# Mutating a minibinder against a Gracilimonas response regulator

A phenylalanine, with isoleucine and leucine nearby, gives one helix of this target a greasy face edged with charged side chains. The target is a response regulator from Gracilimonas, possibly just one domain of it, and the binder was a 69-residue miniprotein. All structures here were computed, so every effect on binding is a prediction rather than a measurement.

Target sequence: MMSSKPVILYIDDEHINLFLFGRLMDKYFEVLTASSGPEGLRKLDEHPEIKVVITDLRMPKMDGLEFVEKAKSKFNDRPYLILSGFEKSDEVKEAIDEGLVQEYIQKPYSSEVVANRILESIPS

Starting binder: MTKEEESKARAKKLGKATKKKYKKYKKLMEEDISLMQFLKKVIKAAKIEGFNLSKEYWEEVRKEVKKGQ

Computed backbone of the complex, before any changes:
């Protein structure tokens, strides 16, 4: 158990953000990335070992909340977190209340704080 | 390793990864951008995303990026 890092998936349409998240979080996790909601769904299909899914909220075509709705309808055994620079909308608040989204993490953040939040989200 | 040694090693690792990512990014975006301009974008994105990385960390990243220039 102590020799392997949990596998996580991060979704963000900004390639530089994917690069940075992956490089800064690889101390704590094995990080898989996707540049769109559809790519994220494909990664979930291909990688059952993913323990936590983290998505940016604002993405073109399929935003983070729509992504979580679709992903959780097929893969409901792992937590979904949103990472955003904006205040929670009423829609996001409702998604959290309903258990669709486990946590909303508002930017800015330290990598250590976010990593701890992700680790805490993994079921015992 | 000490905390400073670990941080320096991770900065070097990011610098090497930045050079590799730059080649892919330049081709993907079809953009006439230098490696140092690309590094500026990476640093700006890190600040926007709230990653609290020190000036010394970024200096070590820059040193690594400049190797072989």
């Amino acid at each position: 158990m102590m020799s392997s890092k949990p596998v996580i998936l991060y979704i963000d349409d900004e390639h530089i953000n994917l690069f940075l998240f992956g490089r800064l979080m690889d101390k704590y996790f094995e990080v898989l990335t996707a540049s769109s909601g559809p790519e994220g769904l494909r990664k979930l299909d291909e990688h059952p070992e993913i323990k936590v899914v983290i998505t940016d909220l604002r993405m073109p075509k399929m935003d983070g909340l729509e992504f979580v709705e679709k992903a959780k309808s097929k893969f409901n055994d792992r937590p979904y977190l949103i990472l955003s620079g904006f205040e929670k909308s009423d829609e996001v608040k409702e998604a959290i209340d309903e258990g669709l989204v486990q946590e909303y993490i508002q930017k800015p953040y330290s990598s250590e704080v976010v990593a701890n939040r992700i680790l805490e989200s993994i079921p015992s | 390793m000490t905390k400073e040694e670990e941080s320096k090693a991770r900065a070097k690792k990011l610098g090497k990864a930045t050079k590799k990512k730059y080649k892919k990014y330049k081709k993907l975006m079809e953009e006439d951008i230098s490696l140092m301009q690309f590094l500026k974008k990476v640093i700006k994105a890190a600040k926007i995303e709230g990653f609290n990385l020190s000036k010394e960390y970024w200096e070590e990243v820059r040193k690594e990026v400049k190797k072989g220039q």

That phenylalanine, the target's Phe19, lay against the binder's first helix. The second helix covered the target's Ile16 and Leu20, and the following loop reached its Leu24 and Tyr109. A script mutated the binder, and each candidate was compared with the parent sequence, the best design up to that point. Below, mutated residues are the binder's and their partners are the target's.

## Arg10 to Asn and Ala45 to Lys

Arg10 formed a salt bridge with Asp26, hydrogen-bonded to the Arg23 backbone and lay against Lys27, while Ala45 grazed Ile16, Asn17 and Leu20. The mutations made the binder a worse partner in the prediction, with no reliable placement on the target. Asparagine lacks arginine's reach and charge, though the lysine may share the blame.

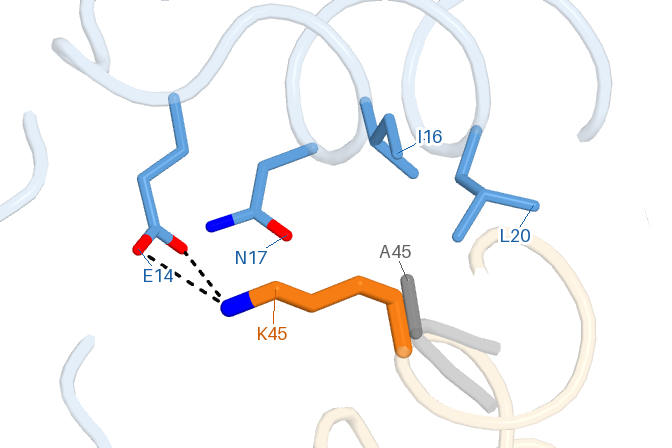
Ala45 to Lys near the target's Ile16, Asn17 and Leu20, with the old side chain gray, the new one orange and target residues blue. Here and below, any dashes link polar atoms that lie close in one sampled model; the discussion ignores those that don't recur across predictions.

## Gly50 to Tyr and Phe51 to Met

In the loop, Gly50 brushed Pro108, Tyr109 and Ser110, and Phe51 rested on Leu24, Tyr109 and Ser111. Predicted binding fell sharply, and the complex became uncertain. Remodeling both positions may have upset the loop's fit, but their effects could not be separated.

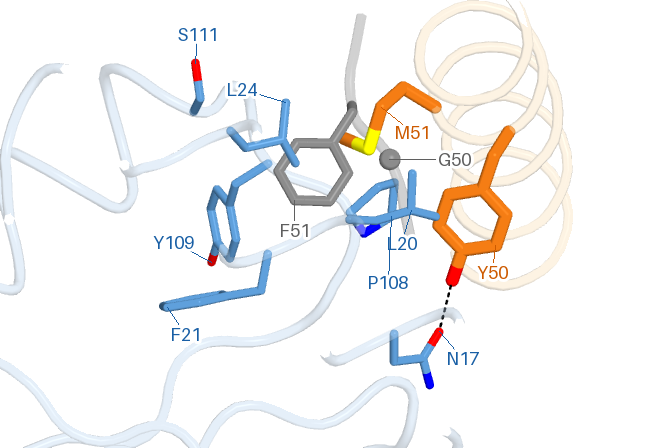
Gly50 to Tyr and Phe51 to Met by the target's Leu24, Tyr109 and Ser111.

## Leu14 to Phe, Glu49 to Leu and Gly50 to Pro

Leu14 touched Phe19 and Arg23. Glu49, beside the lightly engaged Gly50, lay against Asn17 and formed a salt bridge with Lys107, close to the like-charged Asp12. These substitutions greatly reduced predicted affinity and left no dependable pose. Leucine cannot hydrogen-bond in that polar corner and proline restricts the backbone, so there were several possible causes.

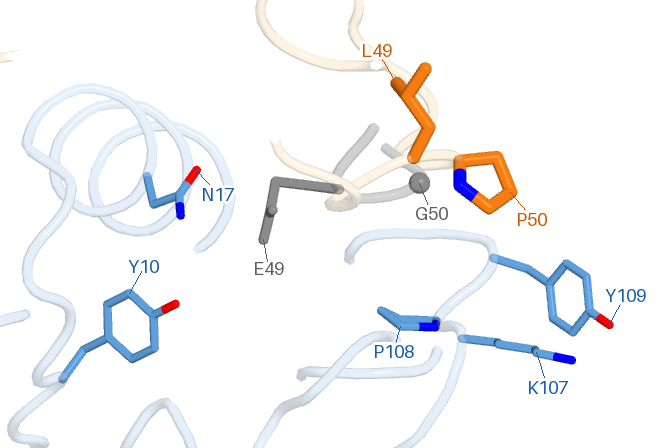
Glu49 to Leu and Gly50 to Pro near the target's Asn17, Lys107 and Tyr109.

## Ala46 to Leu

Ala46, in the second helix, sat against Leu20. The variant was expected to be far less able to bind, and could not be placed with confidence. The helix probably approached too closely here to admit a leucine.

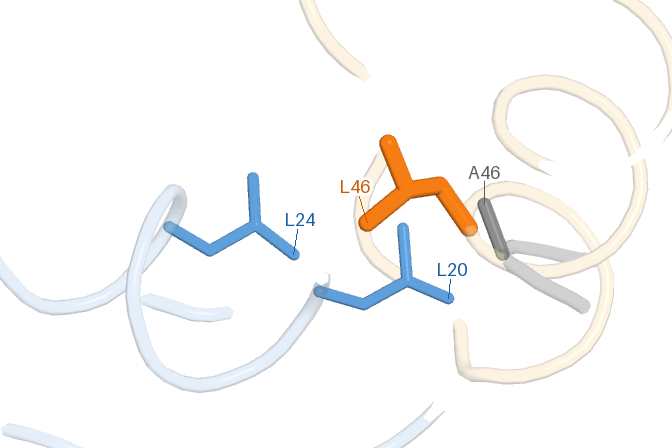
Ala46 to Leu beside the target's Leu20 and Leu24.

## Leu14 to Asp, Lys21 to Val and Val42 to Phe

All three original residues touched Phe19, with Leu14 also meeting Arg23 and Val42 meeting Leu20. Together the mutations were predicted to be detrimental, and no convincing complex emerged. A charge against the ring, a shorter side chain or crowding could each have contributed.

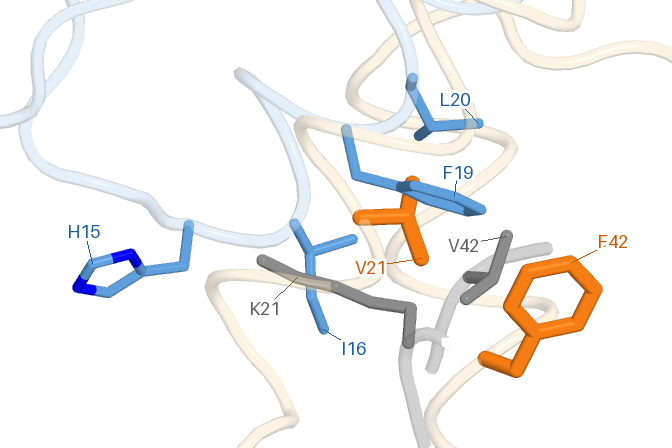
Lys21 to Val and Val42 to Phe, laid onto the parent's pose, near the target's Ile16, Phe19 and Leu20.

## Asn52 to Asp

Asn52, in the loop, made only glancing contact with Ser110. The mutation made the modeled binding far worse and the pose unreliable. So light a contact did not explain the loss, though the new charge may have been unwelcome.

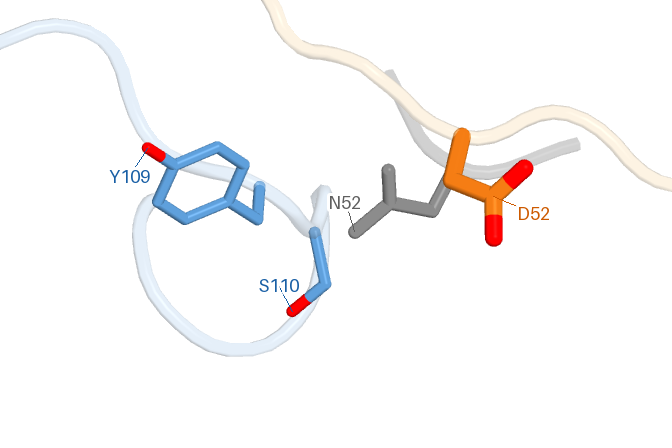
Asn52 to Asp near the target's Tyr109 and Ser110.

## Glu6 to Arg

Glu6, early in the first helix, formed a salt bridge with Lys27. Computed binding dropped steeply, with no trustworthy arrangement of the chains. Reversing the charge presumably turned attraction into repulsion.

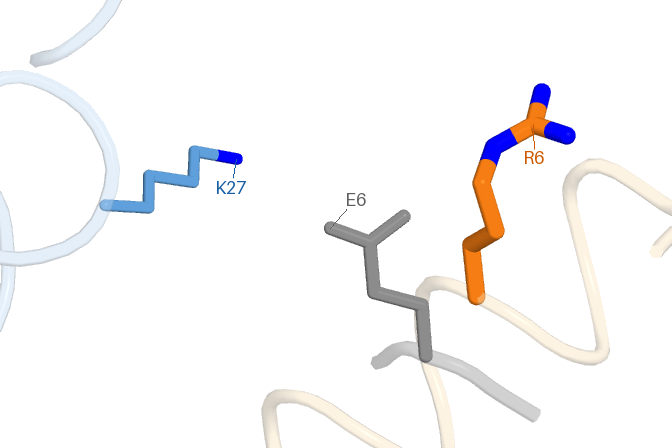
Glu6 to Arg opposite the target's Lys27.

## Phe51 to Tyr

Phe51 lay on Leu24, Tyr109 and Ser111. The substitution enhanced predicted affinity, and this candidate became the parent sequence. Tyr51 kept the contact with Leu24, but its hydroxyl showed no hydrogen bond to the target, so the contacts left the gain unexplained.

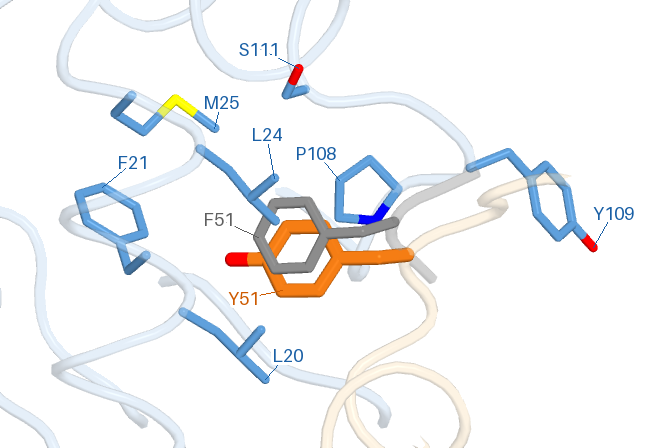
Phe51 to Tyr among the target's Leu24, Tyr109 and Ser111.

## Lys21 to Asp and Glu49 to Asp

Lys21 rested on Phe19, while Glu49 hydrogen-bonded to Asn17 and paired with Lys107. This variant was expected to be much less able to bind. Asp21 gained a salt bridge with Arg23, but the binder shifted and its Arg10 lost hold of Arg23, Asp26 and Lys27. Asp49, perhaps too short, still touched Lys107 but bonded to neither former partner. The new salt bridge apparently could not repay these losses.

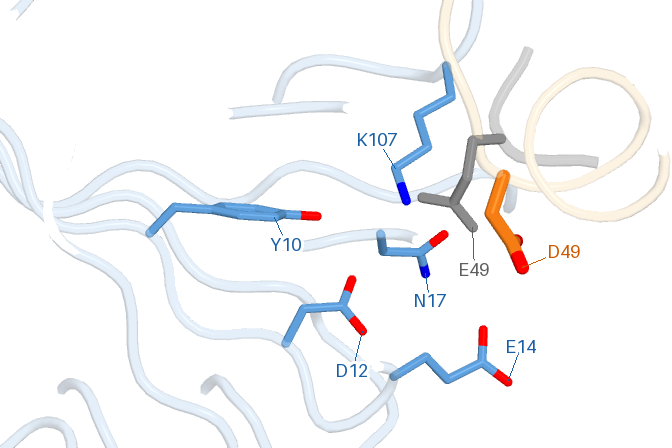
Glu49 to Asp near the target's Asp12, Asn17 and Lys107.

## Tyr25 to Val

Tyr25, in the first helix, covered Ile16. The mutation was predicted to be strongly detrimental, and no secure pose remained. Valine probably could not span the gap, and it also suits helices less well.

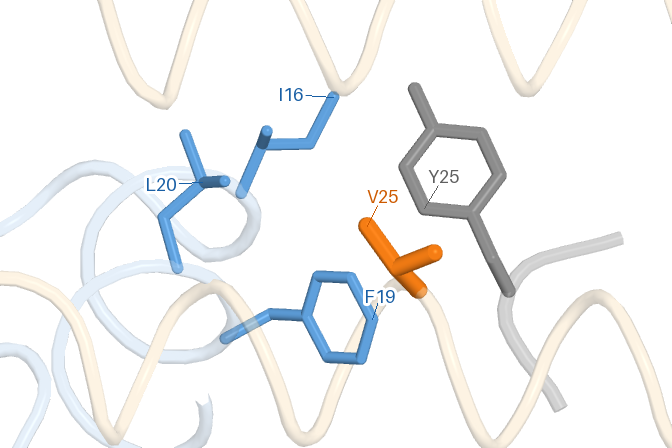
Tyr25 to Val, laid onto the parent's pose, near the target's Ile16 and Phe19.

## Lys21 to Glu and Glu49 to Gln

Lys21 lay on Phe19, and Glu49 bonded to Asn17 and Lys107 while sitting near Asp12. The mutations made the binder a better partner in the prediction, and both were carried forward. Glu21 still touched Phe19, Gln49 hydrogen-bonded to Lys107, and the binder's Lys13 formed a salt bridge with the target's Asp26. Glutamine plausibly kept glutamate's reach without repelling Asp12, although neither mutation was tested alone.

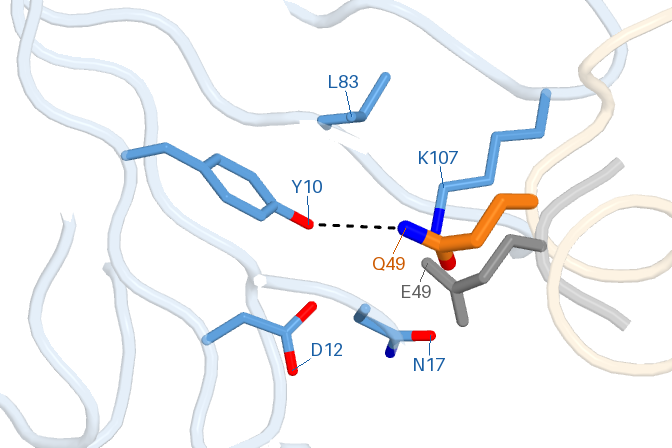
Glu49 to Gln near the target's Asp12, Asn17 and Lys107.

## Tyr51 to Thr

In the new parent, Tyr51 touched Leu24 and Ser111. Predicted binding was reduced. Thr51 still reached Leu24, and the binder's Gln49 gained hydrogen bonds to Asn17 and the Tyr109 backbone, but its Leu53 came away from Leu24. Removing the loop's aromatic ring probably left that leucine poorly covered.

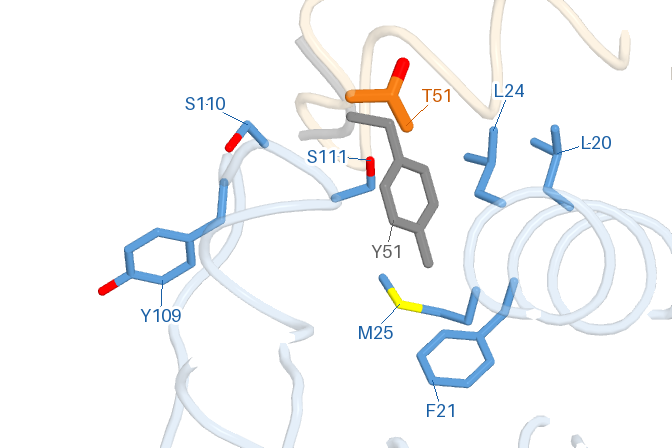
Tyr51 to Thr by the target's Leu24, Tyr109 and Ser111.

## Leu28 to Glu and Ala45 to Phe

Leu28 leaned on His15, and Ala45 skimmed Ile16, Asn17 and Leu20. The substitutions were roughly neutral for predicted affinity, and the parent was retained. Phe45 reached Glu14 and Ile16, whereas Glu28 found no stable partner and the binder's Gln49 no longer nestled against Lys107. Gains and losses may have canceled.

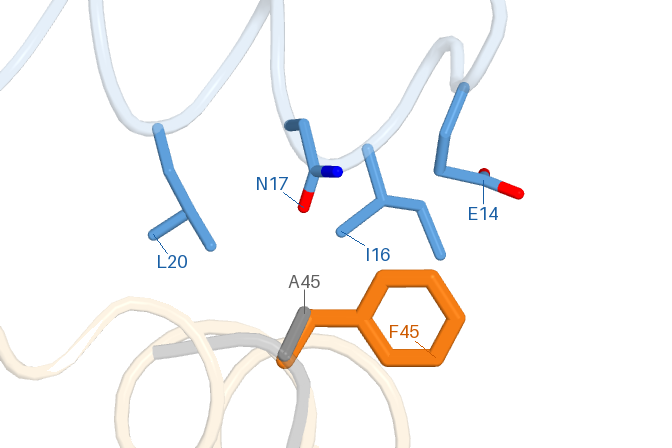
Ala45 to Phe near the target's Glu14 and Ile16.

## Leu14 to Ile and Glu21 to Arg

Both original residues touched Phe19, and Leu14 also met Arg23. The variant was expected to be far less able to bind, and its position was uncertain. Isoleucine's branching may have fitted badly, or arginine may have been repelled by the target's Arg23.

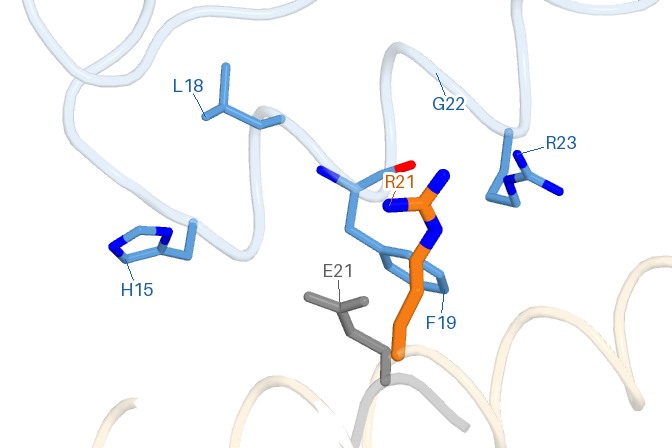
Glu21 to Arg, laid onto the parent's pose, near the target's Phe19 and Arg23.

## Ala45 to Phe, Gly50 to Tyr and Tyr51 to Thr

Ala45 and Gly50 hardly engaged the target, while Tyr51 lay on Leu24 and Ser111. The combination was predicted to be beneficial and became the parent sequence. Phe45 met Glu14 and Ile16, and Tyr50 took over the ring's place on Leu24, Tyr109 and Ser111. Thr51 lay against Pro108 and hydrogen-bonded to the backbone of Tyr109 and Ser110, and the binder's Gln49 also bonded to Tyr109.

Each mutation had already appeared in a candidate that was not kept. Moving the ring one position earlier probably covered Leu24 while freeing threonine to bond along the target's backbone. Methionine, tried earlier beside Tyr50, lacks that hydroxyl. Still, no single mutation could be credited.

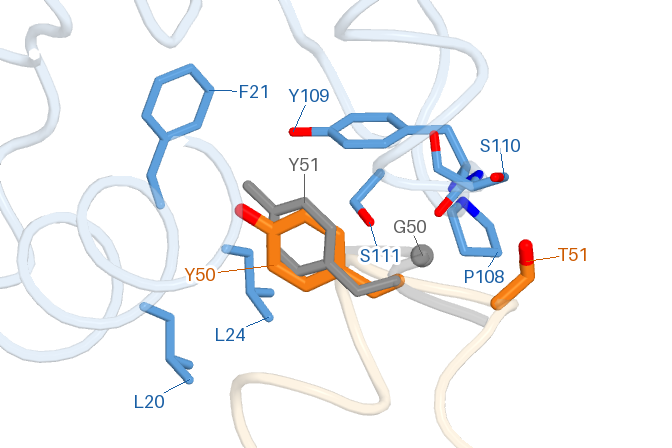
Gly50 to Tyr and Tyr51 to Thr by the target's Leu24, Pro108, Tyr109 and Ser110.

## Val42 to Met, Gln49 to Glu and Asn52 to His

Val42 touched Leu20, Gln49 hydrogen-bonded to Tyr10, Lys107 and Tyr109, and Asn52 bonded to Ser111. The mutations made the modeled binding worse. Met42 added contacts with Ile16 and Phe19, and His52 kept the bonds to Ser111. Glu49 regained the salt bridge with Lys107 but lost the bond to Tyr10 and again faced Asp12, a plausible though unproven cause.

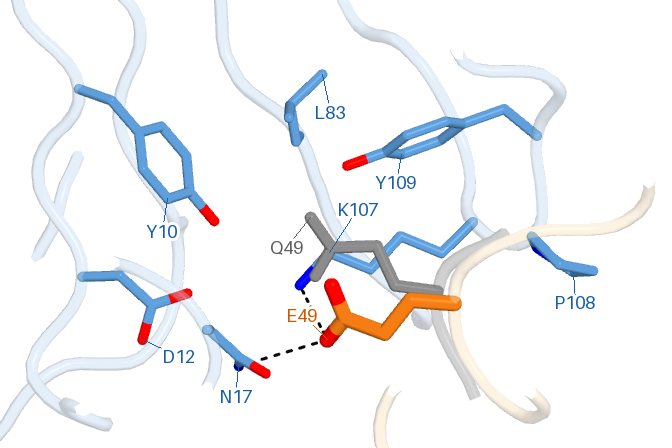
Gln49 to Glu among the target's Tyr10, Asp12, Lys107 and Tyr109.

## Leu28 to Phe

Leu28 rested on His15 at the edge of the site. Predicted binding fell heavily, leaving no credible pose. Since glutamate had been tolerated here alongside Phe45, the ring's bulk seemed a likelier problem than the loss of leucine.

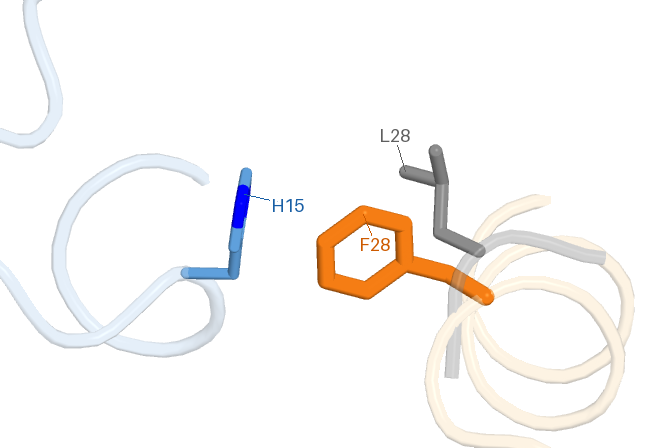
Leu28 to Phe beside the target's His15.

## What the target wants from a binder

The best design carried Lys21 to Glu, Ala45 to Phe, Glu49 to Gln, Gly50 to Tyr and Phe51 to Thr. It was predicted to bind far better than the starting design, with a confidently modeled interface.

Final binder: MTKEEESKARAKKLGKATKKEYKKYKKLMEEDISLMQFLKKVIKFAKIQYTNLSKEYWEEVRKEVKKGQ

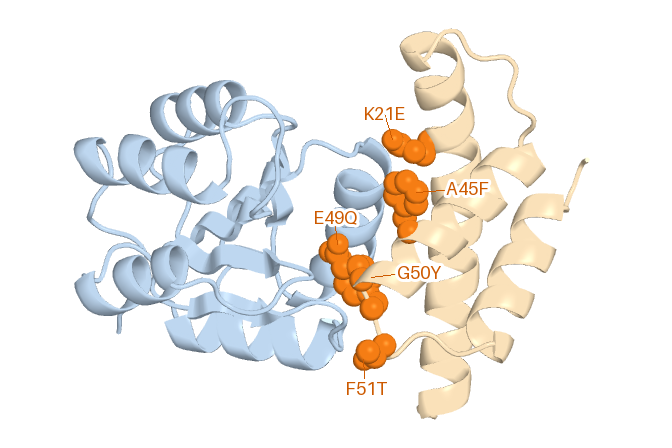
The final complex, with the target pale blue, the binder pale orange and side chains that differ from the start as orange spheres.

The predictions favored close, mostly nonpolar cover for the target's greasy helix. The binder's Leu14 and Ala17 lay on Phe19, its Tyr25, Phe38 and Phe45 on Ile16, and its Val42 and Ala46 on Leu20. Position 46 appeared to need a small side chain and position 25 a large one.

At the rim, they favored matching charges, with the binder's Arg10 facing Asp26 and its Glu6 kept rather than reversed near Lys27. Glutamate at 21 and neutral glutamine at 49, near the target's Asp12 and Lys107, were favored as a pair. In the binder's loop, the preferred arrangement was an aromatic ring over the target's Leu24, followed by Thr51 and Asn52 bonding along the target's Tyr109 to Ser111.

The predictions argued against leucine at 46, valine at 25, phenylalanine at 28, arginine at 6, aspartate at 52, and stripping the loop of its ring. Replacements of Leu14 also fared poorly, though always in company with other mutations.